Interviewer: The target is a RinA family phage transcriptional regulator from Eubacteriales: MKENQEKALSLKAKDEILQAVFKEYQYAKETLEKIHDENYFPKVHFDYIIHEQTSSYQFYEHRLLHRLDQMQNSQKLIRFVDEVLARLPPKEREILTREYIDHAQTDWWKDSYARSSYYRTKNRALDHMLEYLMLS

The starting minibinder is: GPIPKSEPVLRMLIRVLEKVIALAERELARLQASTEPNAPEDAPETADDLEILNAFKAAQERMLAEVRARNAQ

Folding the sequences together gives this model.
Amino acid sequence: MKENQEKALSLKAKDEILQAVFKEYQYAKETLEKIHDENYFPKVHFDYIIHEQTSSYQFYEHRLLHRLDQMQNSQKLIRFVDEVLARLPPKEREILTREYIDHAQTDWWKDSYARSSYYRTKNRALDHMLEYLMLS
Amino acid sequence: GPIPKSEPVLRMLIRVLEKVIALAERELARLQASTEPNAPEDAPETADDLEILNAFKAAQERMLAEVRARNAQ
Repeated sequence: MKENQEKALSLKAKDEILQAVFKEYQYAKETLEKIHDENYFPKVHFDYIIHEQTSSYQFYEHRLLHRLDQMQNSQKLIRFVDEVLARLPPKEREILTREYIDHAQTDWWKDSYARSSYYRTKNRALDHMLEYLMLS
Repeated sequence: GPIPKSEPVLRMLIRVLEKVIALAERELARLQASTEPNAPEDAPETADDLEILNAFKAAQERMLAEVRARNAQ
């Protein structure tokens, strides 16, 4: 039997790709938490902002509009990734969530899965996630 | 059904596809090095592996072009 790999990408390569995807997802989540915690969206009417006639007002308005745009873009990215995850079978979603979102310890699966079953399910999860990201 | 893809999503997908293509190129280089000349008599299966990976890479390059075109609009 030949031992050469016939698959296009190894499990390690797929892992690298999904790590990059979930880093963007996590950054989007952290961005929303930062905006919320810093209270950079004042609850005041726009007319409170215009009382300054200096360039400080123009930079302040530009910062607020930029933060609103950041928030909306982060929400769109999070919603898309969440929707793709929701299309996965539950065990596949669990593996991706534990490993790429929750950063569970390396052996979190050993009480619930046989080794061969774990790696087979993980490989399917990575394949489905990549496929659904592109086709969704 | 399809999920609508907004601009931040399209930008992420471009980065993902670029990474997929780079990883495919790295694997191609590895396979070509492991099949260097006067290699074992398994050359036909190695040629099939190279053909499969090249076709995969080409498909990803086509998809990248499509996503870039959508993002530019």

Designer: All structures and binding outcomes here are predictions, with no experimental measurements behind them.

Interviewer: Is K5Q/E45W a favourable change to the binder?

Designer: No, it is predicted to be unfavourable. In the binder's opening loop, Lys5 lies against target Phe80 and hydrogen-bonds to the backbone of target Ser136. Gln5 merely rests against Ser136, and Trp45 in helix 2 finds no lasting partner. Losing the loop's hydrogen bond may be the cost. The starting design remains the running best.

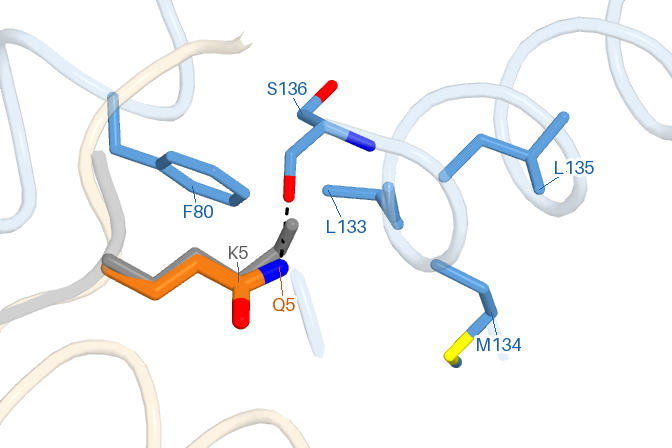
K5Q, with the old side chain gray, the new one orange, and target residues including Phe80 and Ser136 blue. Throughout, dashed lines are the polar contacts of just the one model drawn; the text counts only contacts that most of the models share.

Interviewer: Is binding worse or better with G1S/R30A/D48S?

Designer: Better, by prediction, so this becomes the running best. Ser1 keeps glycine's backbone hydrogen bond to target Arg87, while positions 30 and 48, one in each helix, have no stable contact before or after. The gains appear elsewhere: binder Val16 meets target Val21, and binder Glu27 reaches target Leu9 and Ser10. The benefit may be indirect, and no single mutation can take the credit.

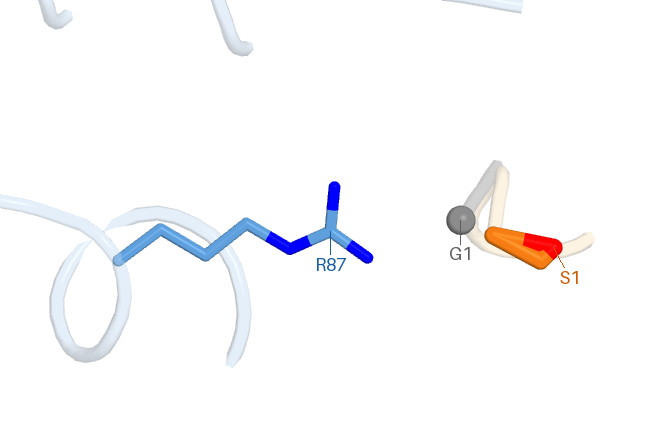
G1S beside target Arg87.

Interviewer: Is the I3S/P8T candidate a stronger binder than the running best?

Designer: No, it is predicted to be far weaker, with no reliable bound arrangement. The binder's Ile3 normally lies against target Phe80, Glu83 and Arg87, and Pro8 in helix 1 against target Asn73 and Lys76. Small polar replacements probably give up too much nonpolar packing.

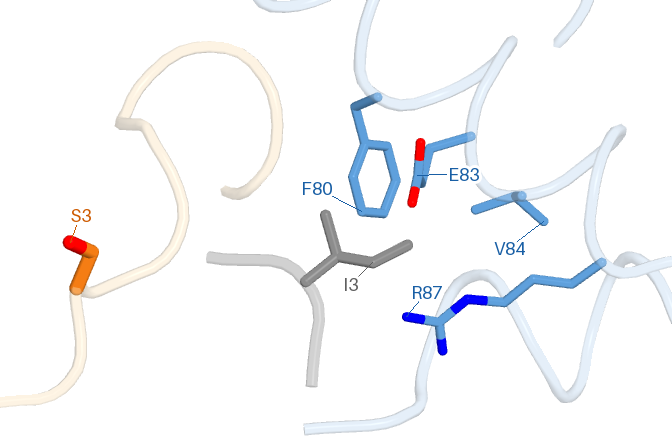
I3S overlaid on the earlier pose, with target Phe80, Glu83, Val84 and Arg87.

Interviewer: Does R11L/M12R improve affinity?

Designer: No, predicted affinity drops sharply, and the binder's placement becomes uncertain. In helix 1, Arg11 only grazes target Asn73, but Met12 fits against target Glu24, Leu77 and Phe80. I suspect the charge introduced at that partly hydrophobic site, although the two mutations aren't separated.

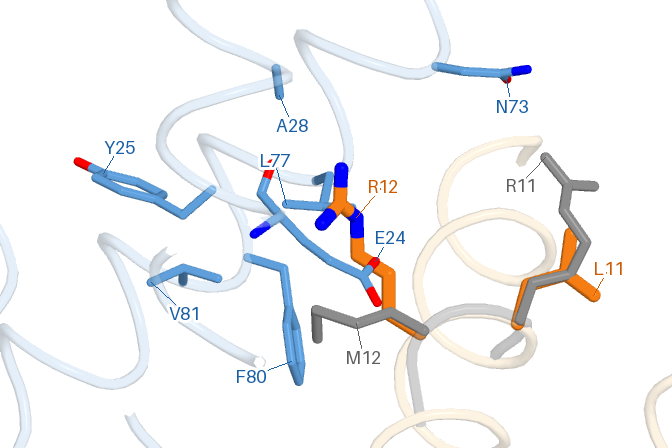
R11L/M12R overlaid on the earlier pose, near target Glu24, Asn73, Leu77 and Phe80.

Interviewer: Is K19H/F56Q a favourable change?

Designer: Yes, the prediction is favourable, and both mutations carry forward. In helix 2, Phe56 lies against target Ala8 and Leu9; Gln56 keeps Leu9 and hydrogen-bonds to both the backbone and side chain of target Ser10. In helix 1, His19 only brushes target Ala20, giving up lysine's packing there and on Glu16 and Ile17. The binder shifts, its loop gaining target Val84, Tyr132 and Leu133 while helix 1 loses contacts with target Phe80 and Met134. The new hydrogen bonds plausibly help offset those losses.

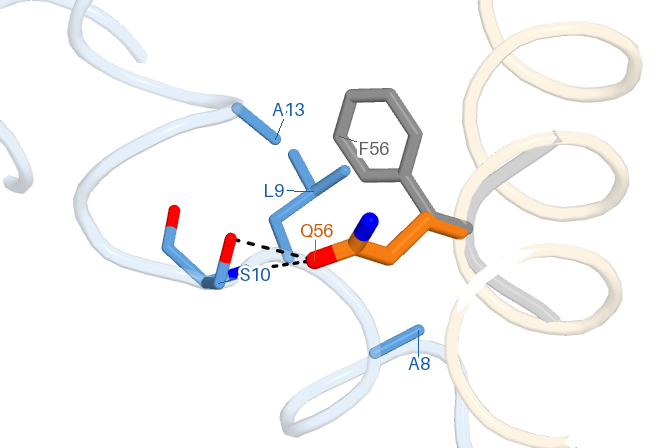
F56Q, with the old binder overlaid on the new pose, near target Ala8, Leu9 and Ser10.

Interviewer: Is binding worse or better with I3D/V16F/R62N?

Designer: Far worse in the prediction, which yields no convincing complex. Asp3 puts a negative charge where isoleucine meets target Phe80 and Glu83. Phenylalanine may crowd the space that binder Val16 fills among target Ile17, Ala20 and Val21. Helix 2 also loses Arg62, which pairs with target Glu3. Their individual effects are unclear.

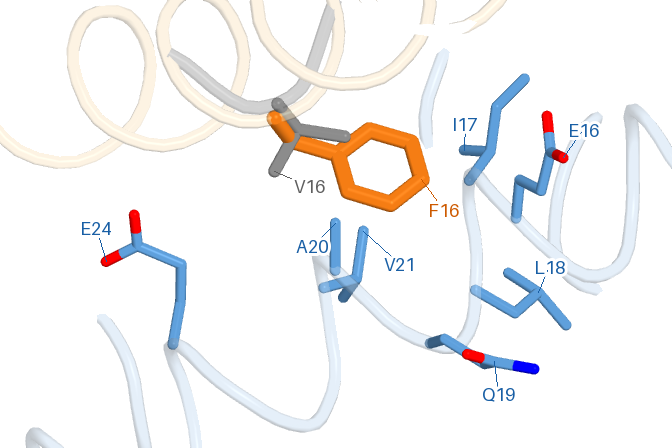
V16F overlaid on the earlier pose, among target Ile17, Ala20 and Val21.

Interviewer: Is P8L/V16L stronger than the running best?

Designer: No, it is expected to bind far more weakly, and it cannot be placed with confidence. Leucine preserves hydrophobicity at binder position 16, but may be too long for the spot beside target Ala20. Replacing Pro8, which meets target Asn73 and Lys76, could equally disturb the start of helix 1.

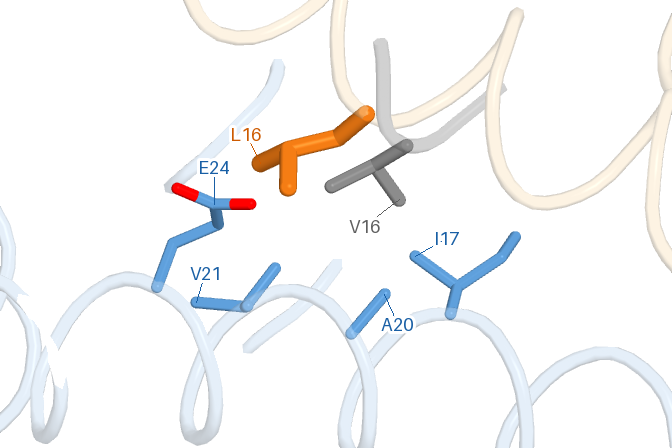
V16L with target Ile17, Ala20, Val21 and Glu24.

Interviewer: Does I3V/L13I improve affinity?

Designer: No, predicted affinity is steady, so neither mutation is kept. Val3 retains isoleucine's contacts with target Phe80, Glu83, Val84 and Arg87, and adds Tyr132. In helix 1, Ile13 meets target Leu133 just as leucine does. Both sites seem to accept a similar branched hydrophobic residue.

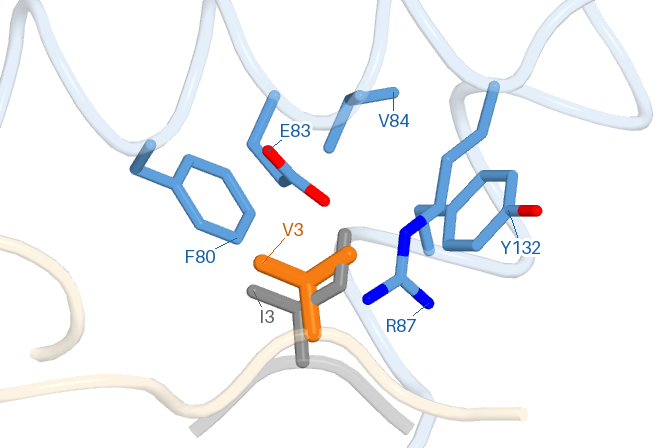
I3V with target Phe80, Val84, Arg87 and Tyr132.

Interviewer: Is E27V/N54A/E66N favourable for binding?

Designer: No, it is computed to be very unfavourable, leaving no dependable pose. Valine cannot make the salt bridge that Glu27 in helix 1 now forms with target Lys12. In helix 2, Asn54 has no regular partner and Glu66 only skims target Met134, so the missing bridge is the most visible suspect.

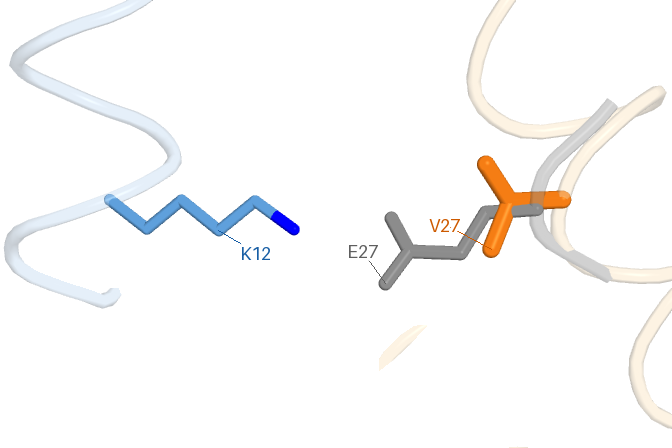
E27V overlaid on the earlier pose, beside target Lys12.

Interviewer: Is binding worse or better with Q56E/R62Q?

Designer: Neither; modelled binding is about the same, and the running best stands. Glu56 preserves glutamine's packing against target Leu9 and its hydrogen bonds to Ser10, presumably because both side chains are good acceptors. Gln62 still touches target Gln5 but loses the salt bridge to Glu3, which therefore looks dispensable.

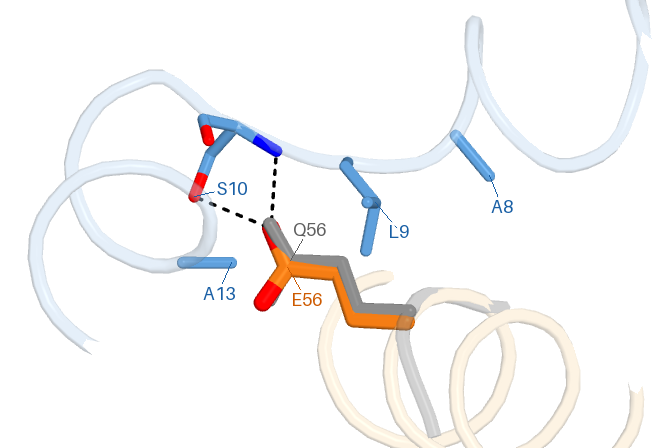
Q56E with target Ala8, Leu9, Ser10 and Ala13.

Interviewer: Is the V9I/R62H candidate a stronger binder?

Designer: No, it is predicted to be equivalent and is set aside. In helix 1, Ile9 covers target Leu77 and Phe80 as valine does, so the extra carbon seems tolerated. His62 loses the bridge to target Glu3 and hardly reaches Gln5, again with no evident cost.

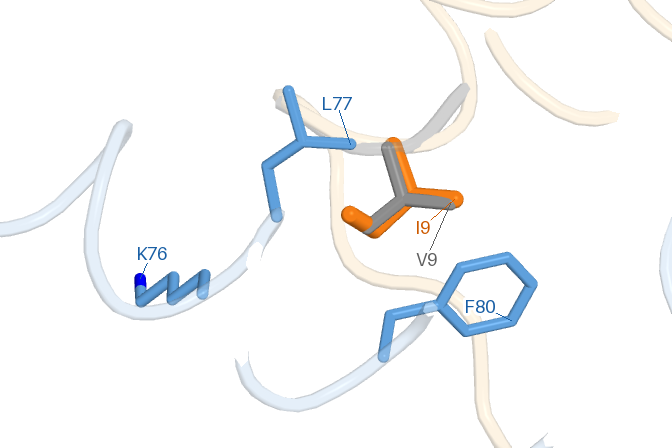
V9I with target Lys76, Leu77 and Phe80.

Interviewer: Does Q56E/A58L improve affinity?

Designer: No, computed affinity holds level, and nothing carries forward. Glu56 again reproduces the contacts with target Leu9 and Ser10. Nearby in helix 2, neither alanine nor leucine at position 58 engages the target steadily, so the added hydrophobic surface probably goes unused.

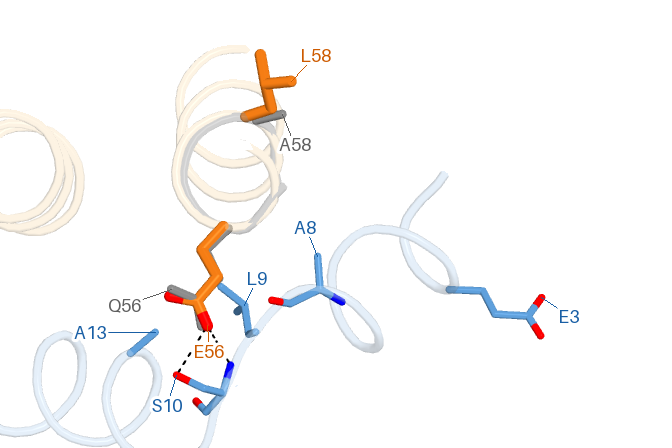
Q56E/A58L near target Glu3, Leu9 and Ser10.

Interviewer: Is I3M/R15H/Q60R a favourable change?

Designer: No, it is predicted to be strongly unfavourable. Met3 keeps target Phe80 and Arg87 but loses Glu83 and Val84, and the binder's loop sheds hydrogen bonds to target Arg87, Tyr132 and Leu135. In helix 1, His15 trades a salt bridge with target Glu24 for a hydrogen bond. In helix 2, Arg60 leaves target Leu9 for Ala13 and a salt bridge with Glu16. That new charge pair apparently cannot repay the losses.

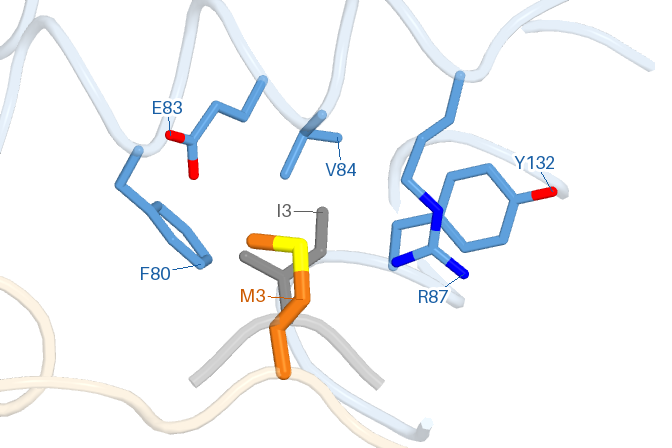
I3M with target Phe80, Glu83, Val84 and Arg87.

Interviewer: Is binding worse or better with P2N/A58N/R62Y?

Designer: Neither; predicted binding is essentially unchanged, as is the running best. The loop's Pro2 rests against target Leu135 and Ser136, whereas Asn2 makes only glancing contacts. Position 58 stays unengaged, and Tyr62 keeps target Gln5 without the bridge to Glu3. These look like tolerant edges of the interface.

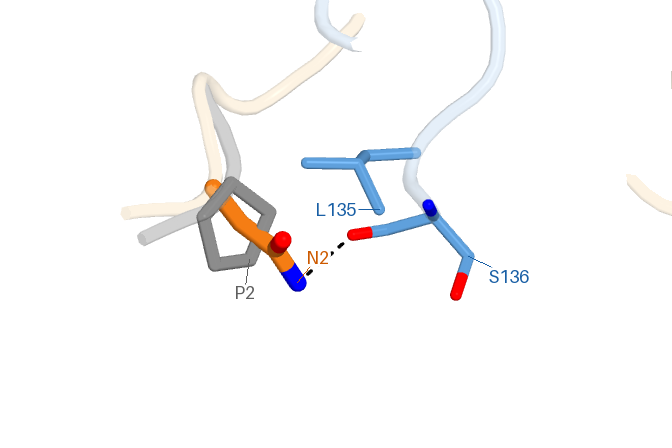
P2N beside target Leu135 and Ser136.

Interviewer: Is E27K/E51D stronger than the running best?

Designer: No, it is modelled as equivalent and isn't retained. Reversing the charge at binder position 27 exchanges a salt bridge with target Lys12 for one with target Glu16, while position 51 in helix 2 has no steady partner either way. Position 27 may accept either charge because each finds an opposite one, an option valine lacks.

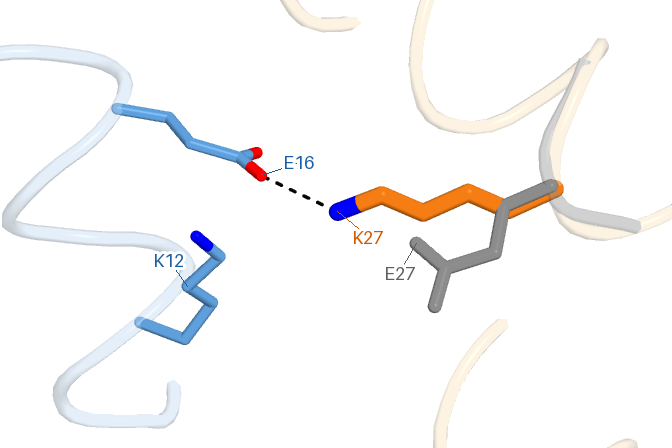
E27K with target Lys12 and Glu16.

Interviewer: Does M12L/M63F improve affinity?

Designer: No, expected affinity falls steeply, and no trustworthy pose emerges. Binder Met12 fits against target Val21, Glu24 and Leu77, and Met63 in helix 2 against target Met134. Flexible, unbranched methionine may fit where leucine or a rigid ring cannot, though either mutation could be responsible.

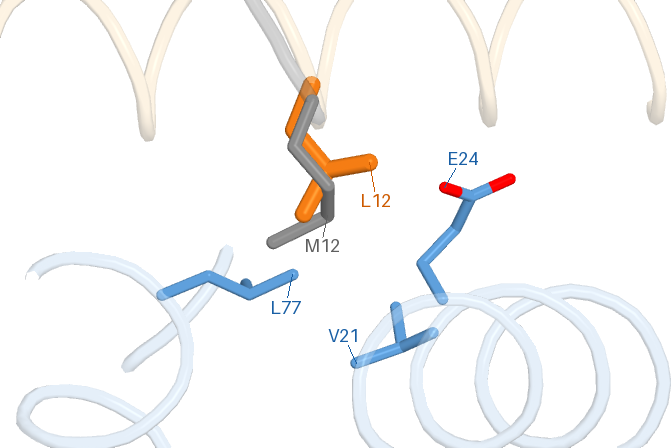
M12L with target Val21, Glu24 and Leu77.

Interviewer: Is A22G/Q32R/N38G favourable?

Designer: It is neutral in the prediction, so the running best stays. Positions 22 and 32 in helix 1 and 38 in helix 2 make no persistent target contact before or after, which probably explains it. Binder Ile3 picks up target Tyr132 without apparent benefit.

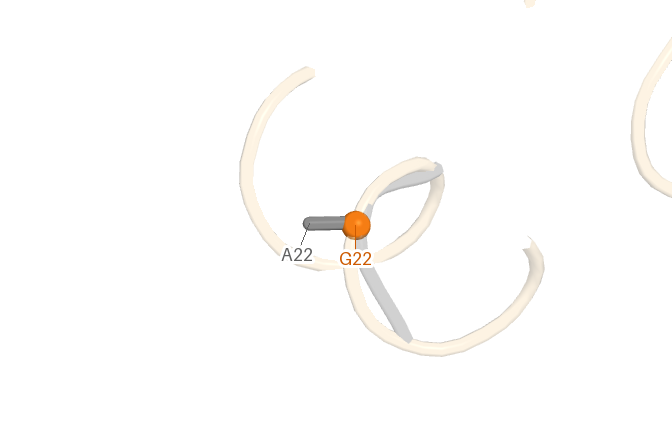
A22G, with no target residue close enough to be drawn.

Interviewer: Is binding worse or better with L13I/R70W?

Designer: Much worse, by prediction, with the bound position left uncertain. Arg70 in helix 2 hydrogen-bonds to the backbone of target Met134 and lies against Ser136, an arrangement bulky tryptophan may not reproduce. Since L13I keeps its contact with target Leu133 in the neutral I3V/L13I candidate, R70W is the likelier cause.

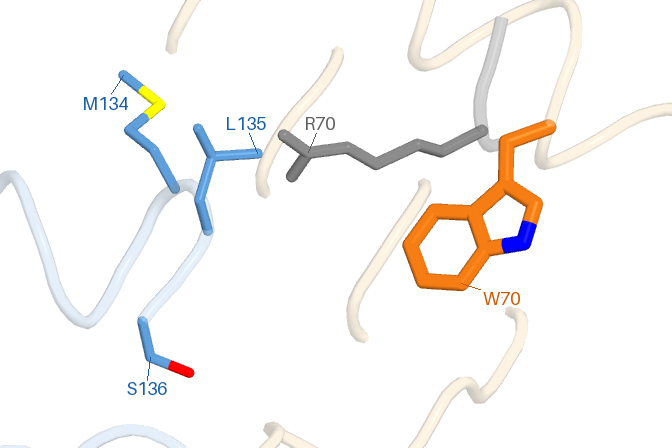
R70W with target Met134, Leu135 and Ser136.

Interviewer: Is P44A/E45Q a stronger binder than the running best?

Designer: Yes, it is predicted to be stronger, and both mutations are kept. Neither original residue in helix 2 holds a target contact, nor does Ala44, but Gln45 meets target Ser10. The pose shifts: binder Asp49 gains target Leu9, and binder Lys5 and Leu17 gain target Met134. Meanwhile Lys5 loses its bond to target Tyr132, and binder Met12 leaves target Val21. Removing a proline and a charge may let the helix settle differently.

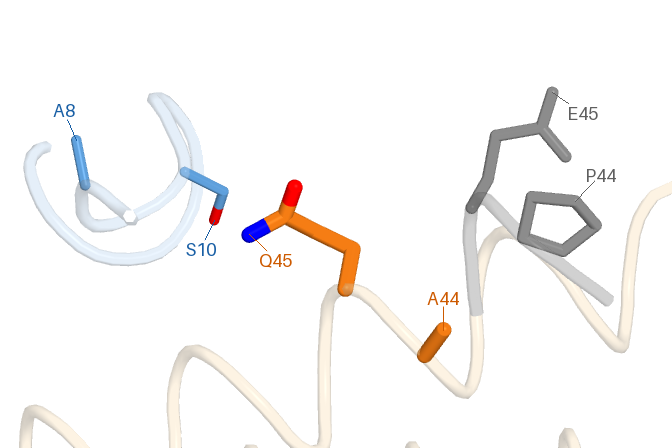
P44A/E45Q, with the old binder overlaid on the new pose, near target Ala8 and Ser10.

Interviewer: Which design is best overall?

Designer: That candidate, which carries G1S/K19H/R30A/P44A/E45Q/D48S/F56Q. It has a confidently modelled interface and is predicted to bind far better than the start: SPIPKSEPVLRMLIRVLEHVIALAERELAALQASTEPNAPEDAAQTASDLEILNAQKAAQERMLAEVRARNAQ

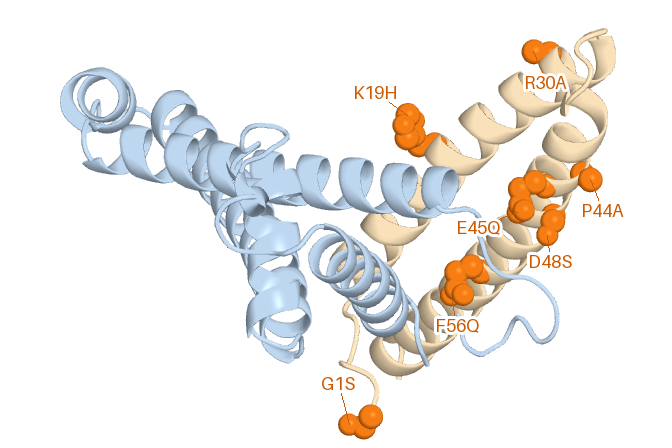
The whole final complex, with the target pale blue, the binder pale orange, and side chains that differ from the start as orange spheres.

Interviewer: What does this target want from a binder?

Designer: The predictions favour closely fitted nonpolar side chains, although grouped mutations make each assignment an inference. The binder's loop suits isoleucine or valine at position 3, against target Phe80 and Val84. Helix 1 suits Pro8 by target Asn73 and Lys76, valine or isoleucine at 9 and methionine at 12 by target Leu77, and compact Val16 against target Ile17, Ala20 and Val21.

Around that core, they favour polar groups with partners: binder Arg15 with target Glu24, and a charge at position 27 with target Lys12 or Glu16. Helix 2 does well with a hydrogen-bond acceptor at target Ser10, supplied first by Gln56 and finally by Asp49, when Gln56 moves to target Met134. Binder positions 2, 58 and 62 appear forgiving.

They disfavour candidates that put serine, aspartate or methionine at binder position 3, replace Pro8 or Met12, enlarge Val16, or introduce valine at 27 or tryptophan at 70. Hydrophobicity alone seems insufficient here; the shape must fit too.